User: The target is the Speriolin C-terminal domain-containing protein from Latimeria chalumnae.

Target sequence: MLSTCSSGKDPRQQSEERIVGEIAFQLDRRILSWVFFDLIRLYGFTVSNIPQKIVQTSTNPLSGKVDESRRADMTRRYLHIMERLTRLGYHPKIHPTFSEYIVNTYGILRQRPELGSKDLLNYNDPYYLRRMIIAIVPTNYLKDCLLLLNCLQHLAKDDGKPLLIW

Starting minibinder sequence: NKLIELLTSLYEMVEENDDKEVIENIIETVILIMEKNSDKVDSKEFRKLFSKLEKLKKDPDKIDNEEFKKKLIKILKKIIKFFERKEK

Predicted structure:
Amino acid sequence: MLSTCSSGKDPRQQSEERIVGEIAFQLDRRILSWVFFDLIRLYGFTVSNIPQKIVQTSTNPLSGKVDESRRADMTRRYLHIMERLTRLGYHPKIHPTFSEYIVNTYGILRQRPELGSKDLLNYNDPYYLRRMIIAIVPTNYLKDCLLLLNCLQHLAKDDGKPLLIW
Amino acid sequence: NKLIELLTSLYEMVEENDDKEVIENIIETVILIMEKNSDKVDSKEFRKLFSKLEKLKKDPDKIDNEEFKKKLIKILKKIIKFFERKEK
């Protein structure tokens, strides 16, 4: 393992910053998993490219024939989840790109927290996560980061799963 | 300044939204913002406003949404004005 902290940040600070990126990443994963419910592997899928990926994954690459039922299902799911998130303040033309920026800026978690650890409990506590965002994110991005967390919290309540899934 | 802009945005979200989950998250967010700034602005007025907001958080489900929202808006206006005065 490389000598940590030699570059000016301690491991705890870096891990806390990665939680901010993890929130954005987990929101995007939940959106993608909802729209593309049948697909196991979503390499190269982003919330930004969902419309293109709906066409791509419903079209036979050899014949060019479209599975209309599949395309309609994924389209309905995409419009449905965007409608729900829009009621919370999510903007489909802005927040996918912002989410990508947050992931690139803060990184994501590299390892799941240990079972029974304080981190595992805290990372599934919306109050704790909100505190982390407020402490770390510059004020001019704070509203949009808190919105991403609100969206993730809403979707987690809907699907009954923890805020962060590994 | 950016703190006032953030608080104003949260106030506007309360005015525009009747969703209980959104309103509860806004209250929690304002509480956390006030906690972050407490060292800088601690005063009798600050503590009174903070206490009112905490009381509102504890039992949001037992208050008529319309009356609850009116109380929250009134408190948020006072909080915004409080921080505006502290800006100098």
């Amino acid at each position: 393992m490389l000598s940590t902290c030699s570059s000016g940040k301690d491991p705890r600070q870096q891990s806390e910053e990665r939680i901010v990126g993890e929130i954005a990443f987990q929101l995007d994963r939940r959106i993608l998993s909802w729209v593309f419910f049948d697909l196991i592997r979503l390499y190269g899928f982003t919330v930004s490219n969902i419309p293109q990926k709906i066409v791509q994954t419903s079209t036979n690459p050899l014949s060019g024939k479209v599975d209309e039922s599949r395309r309609a299902d994924m389209t309905r799911r995409y419009l449905h989840i965007m409608e729900r998130l829009t009621r919370l303040g999510y903007h489909p033309k802005i927040h996918p790109t912002f989410s990508e920026y947050i992931v690139n800026t803060y990184g994501i978690l590299r390892q799941r927290p240990e079972l029974g650890s304080k981190d595992l409990l805290n990372y599934n506590d919306p109050y704790y996560l909100r505190r982390m965002i407020i402490a770390i994110v510059p004020t001019n991005y704070l509203k949009d980061c808190l919105l991403l967390l609100n969206c993730l919290q809403h979707l987690a309540k809907d699907d009954g799963k923890p805020l962060l899934i590994w | 300044n950016k703190l006032i802009e953030l608080l104003t945005s949260l106030y506007e979200m309360v005015e525009e939204n009747d969703d209980k989950e959104v309103i509860e998250n806004i209250i929690e967010t304002v509480i956390l913002i006030m906690e972050k700034n407490s060292d800088k602005v601690d005063s009798k007025e600050f503590r009174k406003l903070f206490s009112k907001l905490e009381k509102l958080k504890k039992d949001p489900d037992k208050i008529d949404n319309e009356e609850f929202k009116k109380k929250l808006i009134k408190i948020l206006k006072k909080i915004i004005k409080f921080f505006e005065r502290k800006e100098k």

Advisor: Every structure and every change in binding described here is a prediction, not a measurement.

User: Binder Asn25, in helix 2, lies against target Arg130 and Asn150 and hydrogen-bonds to the latter. Does Asn25Phe strengthen binding to the target?

Advisor: No, predicted binding gets weaker, and the starting sequence remains the working design. The mutant cannot be placed reliably on the target, so its contacts are unknown. In this setting, losing the hydrogen bond may cost more than the ring returns.

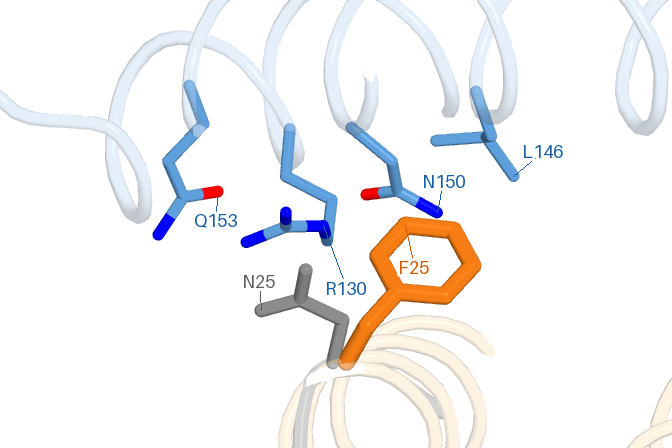
Asn25Phe overlaid on the earlier pose, with the old side chain gray, the new one orange, and target Arg130, Leu146, Asn150 and Gln153 blue. These views use one predicted model apiece and draw its polar contacts as dashes; some don't hold up in repeat predictions, and the text doesn't count them.

User: Binder Ser9, in helix 1, rests against target Lys143. What verdict would you give Ser9Gly?

Advisor: Neutral; predicted binding is about flat, and the mutation is not kept. Glycine only grazes target Lys143, while binder Met13 gains contact with that lysine and binder Glu21 loses its packing against target His154. The serine side chain seems to contribute little.

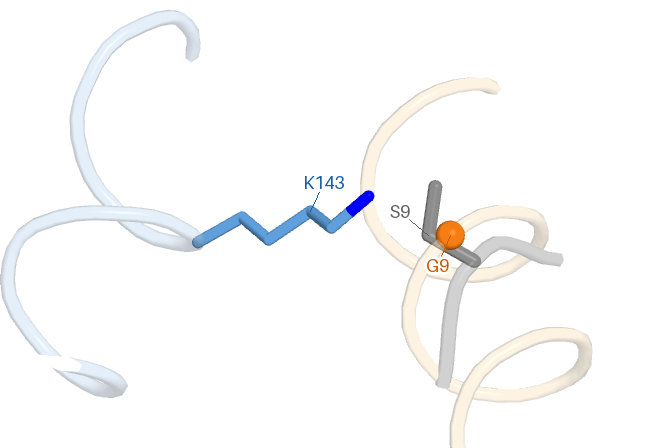
Ser9Gly beside target Lys143.

User: Binder Glu35, in helix 2, just brushes target Tyr127. Would you expect Glu35Asp to loosen the binder's hold?

Advisor: Yes, the modelled hold loosens, so Glu35 stays. No dependable bound arrangement emerges. Aspartate keeps the charge but is a carbon shorter, so reach may matter, though the faint original contact does not explain the loss.

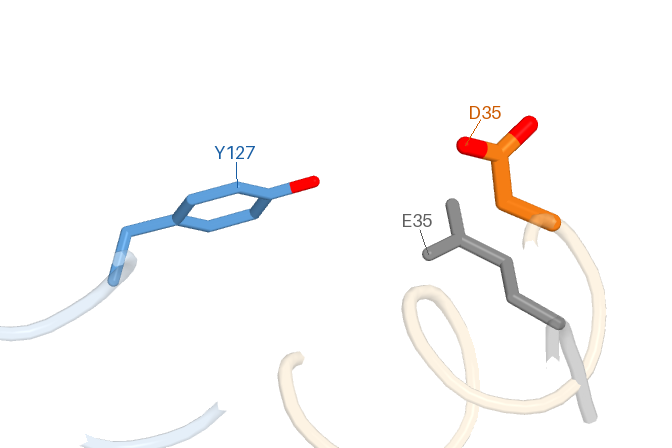
Glu35Asp beside target Tyr127.

User: Binder Leu32, in helix 2, nestles among target Tyr127, Arg130, Arg131 and Ile134. Does Leu32Trp strengthen binding?

Advisor: No, binding is predicted to weaken, and leucine is retained. The mutant's position on the target is uncertain. Leucine probably fits closely against this stretch of target helix, leaving too little room for tryptophan's large, rigid rings.

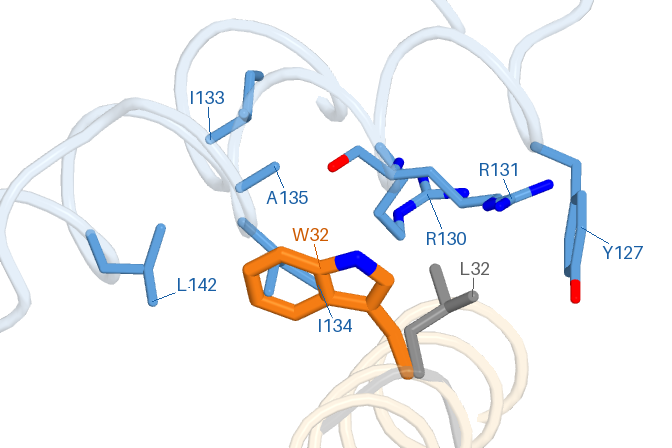
Leu32Trp overlaid on the earlier pose, among target residues including Tyr127, Arg130, Arg131 and Ile134.

User: Binder Glu21, in helix 2, touches and hydrogen-bonds to target His154 and forms a salt bridge with target Lys157. What is your verdict on Glu21Val?

Advisor: Unfavourable; computed binding goes down, and the working design is unchanged. There is no trustworthy pose to inspect, but a short, nonpolar valine can supply neither the hydrogen bond nor the salt bridge, which likely accounts for the drop.

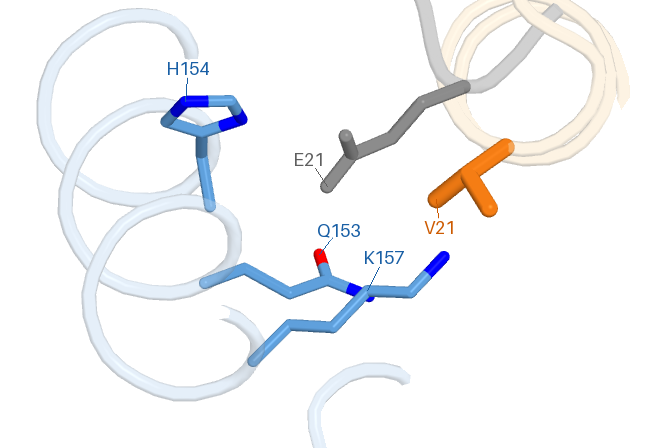
Glu21Val near target Gln153, His154 and Lys157.

User: Binder Thr29, in helix 2, makes only glancing contact with target Arg130, Ile134 and Leu146. Would you expect Thr29Asp to loosen the hold?

Advisor: No, it tightens the predicted hold and enters the working design. Asp29 forms a salt bridge with target Arg130 and sits against target Leu146. Binder Asn25 gains a hydrogen bond to target Gln153, and binder Ile33 meets target Ile134. Meanwhile, binder Glu21 loses its hydrogen bond and packing with target His154, and binder Glu28 loses its salt bridge to target Arg130. Position 29 may be the better place from which to pair a negative charge with that arginine.

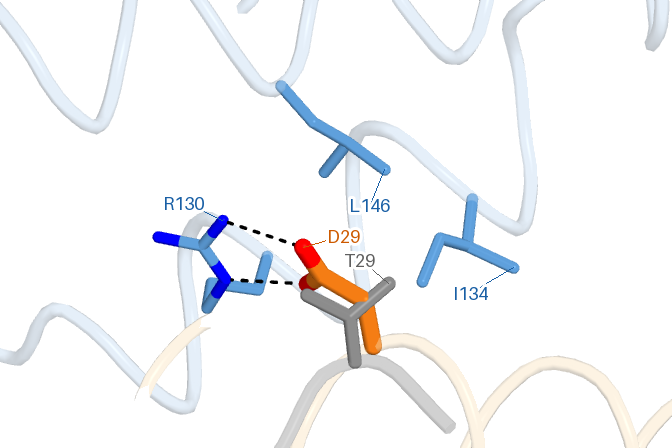
Thr29Asp with target Arg130, Ile134 and Leu146.

User: Binder Ser9 still touches target Lys143, while binder Asn25 contacts target Arg130 and hydrogen-bonds to target Asn150 and Gln153. Does Ser9Asp/Asn25Phe strengthen binding?

Advisor: Yes, it strengthens predicted binding, and both mutations are carried forward. Asp9 lies against target Lys143 and makes a salt bridge to it, and Phe25 rests on target Asn150 and Gln153. Binder Glu21 regains its hydrogen bond and packing with target His154, and binder Lys36 replaces binder Ile33 in packing against target Ile134.

Asn25Phe alone is unfavourable in the starting sequence. Perhaps Asp29 now secures the helix enough to accommodate the ring, or Asp9 outweighs its cost. This mutant cannot separate the contributions.

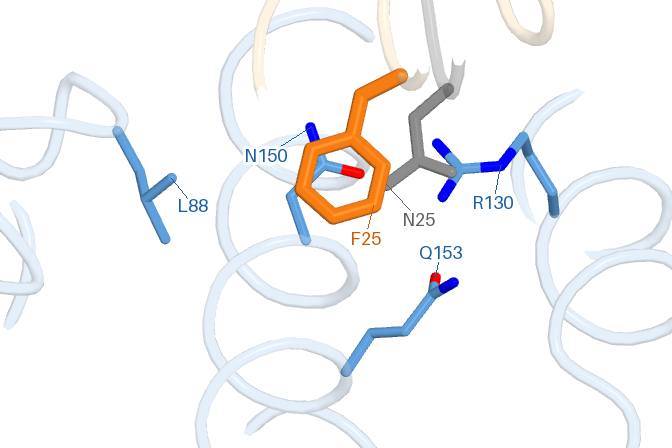
Asn25Phe with target Leu88, Arg130, Asn150 and Gln153.

User: Binder Leu3, in helix 1, hardly reaches target Thr139. How would you judge Leu3Glu?

Advisor: Unfavourable; predicted binding falls, so Leu3 stays. Glu3 has no lasting target contact. Binder Lys2 leaves target Thr139 to touch target Leu142 and hydrogen-bond to the target backbone at Ile134 and Val137, while binder Leu6 loses its packing against target Thr139 and Lys143. This suggests that Leu3 helps position helix 1.

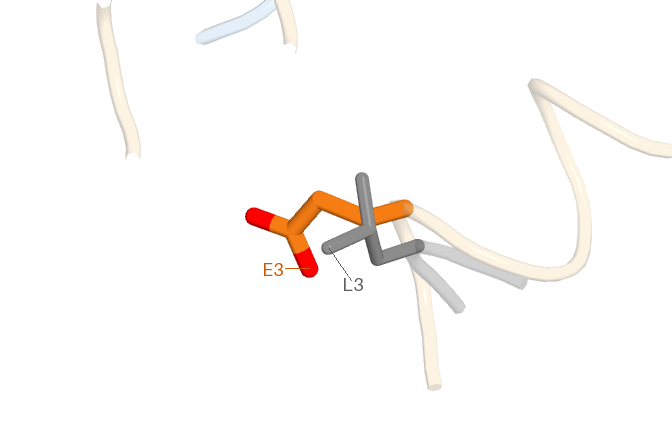
Leu3Glu with the old binder overlaid on the new pose and no target residue close enough to draw.

User: Binder Leu6, in helix 1, sits against target Thr139, Leu142 and Lys143, and binder Leu32 against target Tyr127, Arg130, Arg131 and Ile134. Would Leu6Tyr/Leu32Tyr loosen the hold?

Advisor: Yes, the predicted hold loosens greatly, and both leucines stay. The mutant has no reliable placement. Tyrosine's longer ring and polar hydroxyl may fit poorly where leucine packs closely, though either mutation or both could be responsible.

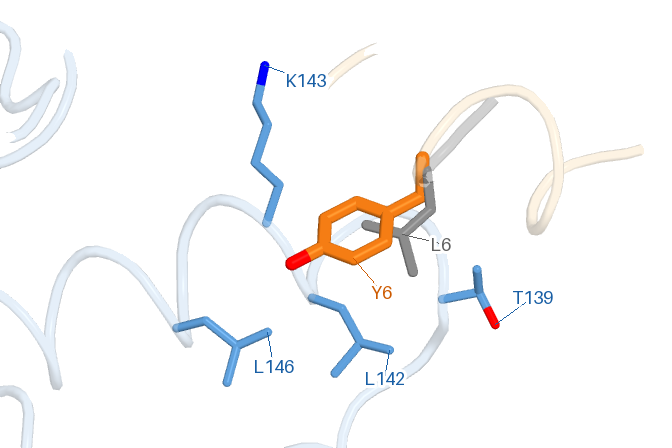
Leu6Tyr overlaid on the earlier pose, with target Thr139, Leu142, Lys143 and Leu146.

User: Binder Ile33, in helix 2, now only skims target Ile134. Does Ile33Met strengthen binding?

Advisor: No, computed binding gets far weaker, and the mutation is dropped. No convincing complex is predicted, and the light original contact does not explain so large a loss. Compact, branched isoleucine may support local packing in a way that flexible methionine cannot.

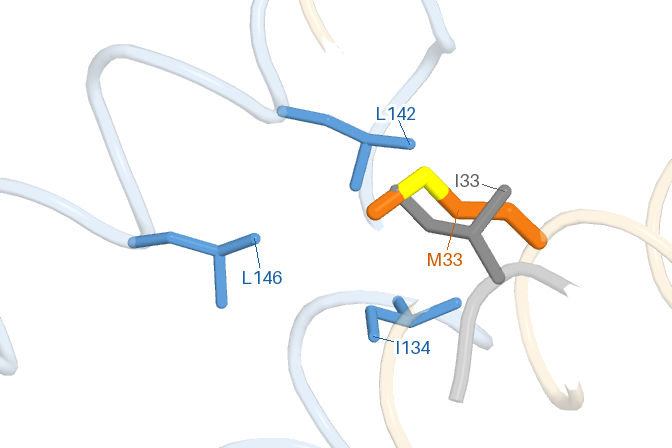
Ile33Met near target Ile134, Leu142 and Leu146.

User: Binder Leu32 keeps its place among target Tyr127, Arg130, Arg131 and Ile134, and binder Lys57, in helix 3, grazes that tyrosine. What verdict would you give Leu32Phe/Lys57Gln?

Advisor: Strongly unfavourable; predicted binding drops sharply, and neither mutation is kept. The bound geometry is unresolved. Lys57Gln may contribute, but mutants carrying tryptophan, tyrosine and phenylalanine at binder position 32 all fare worse, suggesting that aromatic rings do not suit this site.

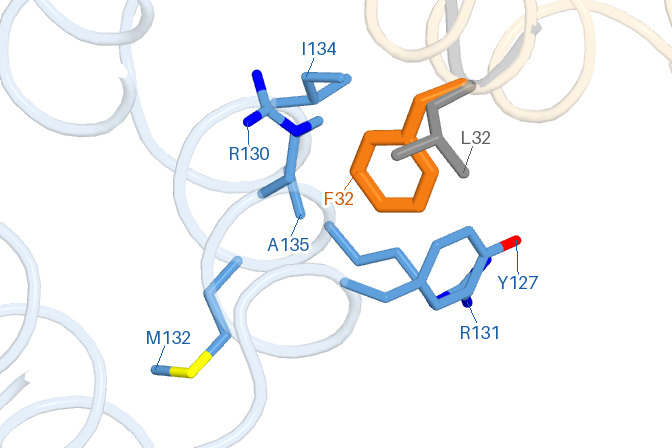
Leu32Phe overlaid on the earlier pose, among target residues including Tyr127, Arg130, Arg131 and Ile134.

User: In helix 1, binder Lys2 leans on target Thr139, and binder Met13 faintly contacts target Leu88 and Lys143. Would you expect Lys2Ala/Met13Ser to loosen the hold?

Advisor: No, the modelled hold tightens, and both mutations join the working design. Ala2 still touches target Thr139, while Ser13 makes no persistent target contact. No new contact explains the gain. Alanine may favor the helix, or smaller side chains may ease crowding, but neither mutation can be credited alone.

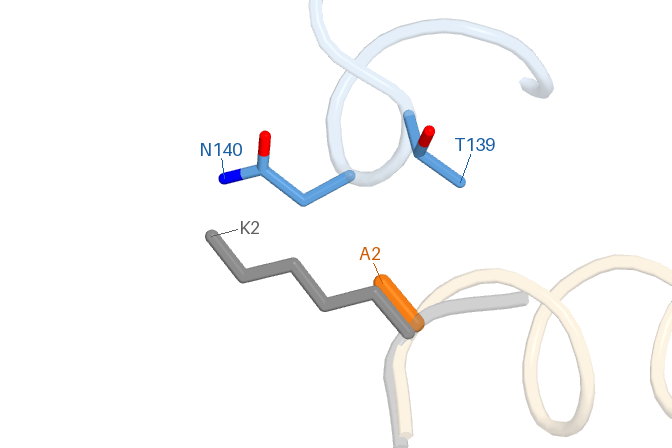
Lys2Ala beside target Thr139 and Asn140.

User: Binder Leu10, in helix 1, has no consistent contact with the target. Does Leu10Phe strengthen binding?

Advisor: Yes, binding is predicted to strengthen, so the working design takes Phe10. The ring lies against target Lys143, binder Ser13 now hydrogen-bonds to that lysine, and binder Ile33 settles against target Ile134 again. The larger side chain probably fills a gap beside the lysine's hydrocarbon stem and may steady its charged tip near polar partners.

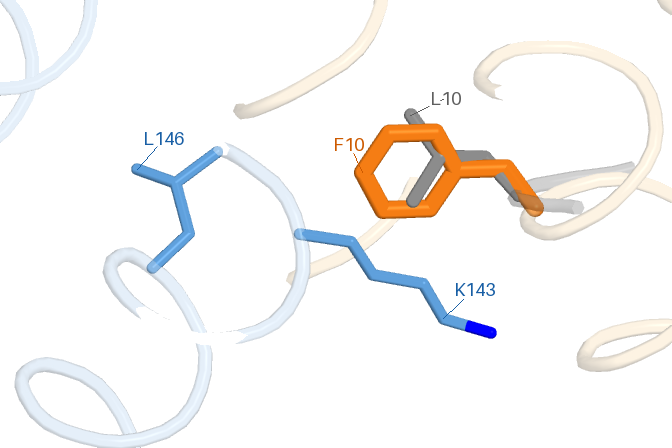
Leu10Phe with target Lys143 and Leu146.

User: Binder Leu3 brushes target Thr139, and binder Asp19, in the loop between helices 1 and 2, brushes target Arg87. What is your verdict on Leu3Glu/Asp19Glu?

Advisor: Unfavourable; modelled binding goes down, and the pair is set aside. Glu3 scarcely contacts target Thr139, while the longer Glu19 comes to rest against target Arg87. These contacts do not explain the decline, although the earlier Leu3Glu result makes that mutation the likelier cause.

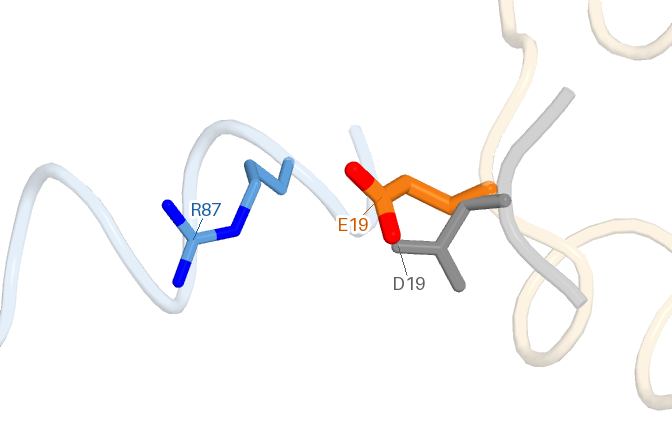
Asp19Glu beside target Arg87.

User: Binder Phe25 lies on target Asn150 and Gln153, and binder Glu35 now has a salt bridge with target Arg131. Would Phe25Leu/Glu35Lys loosen the hold?

Advisor: Yes, it is predicted to loosen a great deal, so Phe25 and Glu35 remain. Leu25 packs against target Asn150 but no longer Gln153, and Lys35 hydrogen-bonds to target Tyr127 in place of the salt bridge. A smaller packing surface and a positive charge near the target's arginines could both hurt; their shares are unknown.

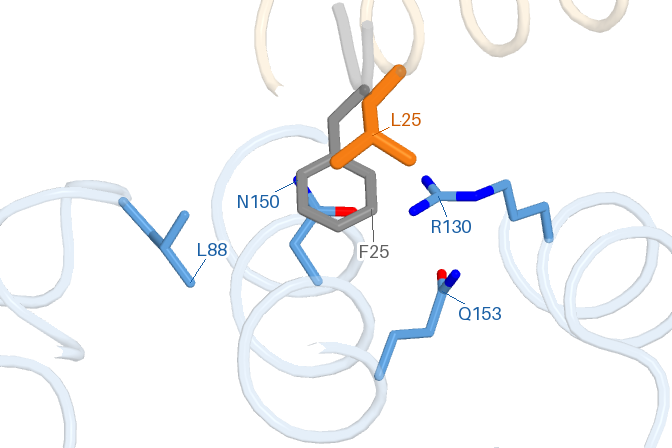
Phe25Leu with target Leu88, Arg130, Asn150 and Gln153.

User: Binder Leu3 still only grazes target Thr139. Does Leu3Glu alone strengthen binding in the current working design?

Advisor: No, predicted binding gets far weaker, and leucine stays. Glu3 makes the same faint contact, but packing is lost between binder Glu28 and target Arg130, and between binder Ile33 and target Ile134. These losses in helix 2 suggest an indirect role for Leu3, perhaps in keeping the binder's helices aligned.

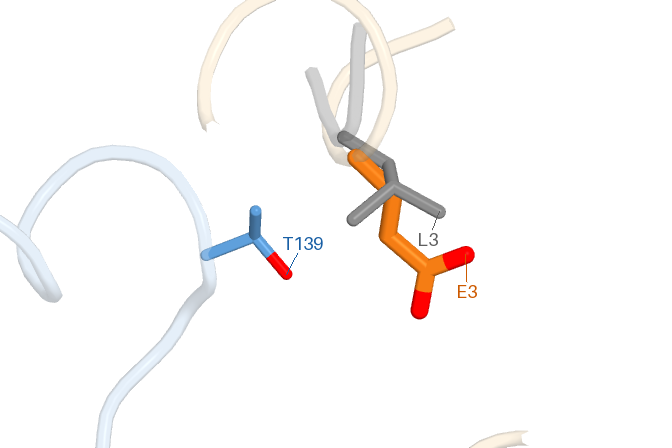
Leu3Glu beside target Thr139.

User: Binder Asp19 just reaches target Arg87, and binder Lys58, in helix 3, has no stable target contact. What verdict would you give Asp19Glu/Lys58Ala?

Advisor: Neutral; computed binding is about level, and the working design stands. Glu19 forms a salt bridge with target Arg87, while Ala58 makes no sustained contact. A salt bridge from a loop may barely repay the cost of shedding water and ordering the side chains, or Lys58Ala may offset a gain.

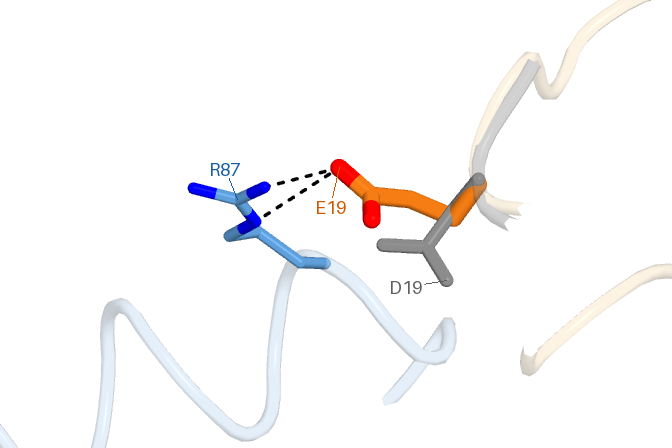
Asp19Glu with target Arg87.

User: Which design is best overall?

Advisor: The working design carrying Lys2Ala/Ser9Asp/Leu10Phe/Met13Ser/Asn25Phe/Thr29Asp. It is predicted to bind far better than the starting design, and its interface is modelled with confidence.

Final sequence: NALIELLTDFYESVEENDDKEVIEFIIEDVILIMEKNSDKVDSKEFRKLFSKLEKLKKDPDKIDNEEFKKKLIKILKKIIKFFERKEK

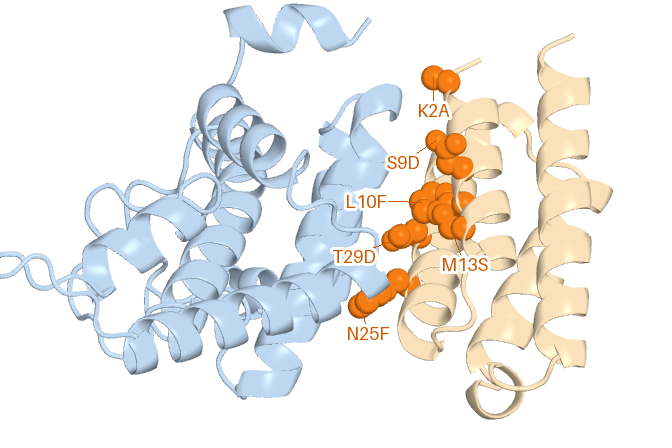
The whole final complex, with the target pale blue, the binder pale orange, and side chains that differ from the start as orange spheres.

User: What does this target want from a binder?

Advisor: The predictions favor acidic side chains facing the target's basic residues, alongside closely fitted nonpolar ones. On binder helix 2, Asp29, beneficial as a single mutation, pairs with target Arg130, as does binder Glu28 in the final complex. Binder Glu35 pairs with target Arg131, and binder Glu21 hydrogen-bonds to target His154. The binder's branched Leu32 and Ile33 cover target Ile134, whose backbone takes a hydrogen bond from binder Lys36. Binder Phe25 fits against target Asn150 and Gln153, but appears in an improved design only alongside Asp9 and Asp29.

On binder helix 1, the favored arrangement surrounds target Lys143 with aliphatic Leu6, acidic Asp9, aromatic Phe10 and small, polar Ser13. Of these, only Phe10 has its benefit isolated.

The predictions argue against aromatic rings at binder position 32, methionine at 33, valine at 21 and aspartate at 35. Tyrosine at 6, leucine at 25 and lysine at 35 are suspect, though each appears only in a double mutant. Glutamate at 3 is consistently disfavored, so the predictions support keeping Leu3 even though it has almost no contact with the target.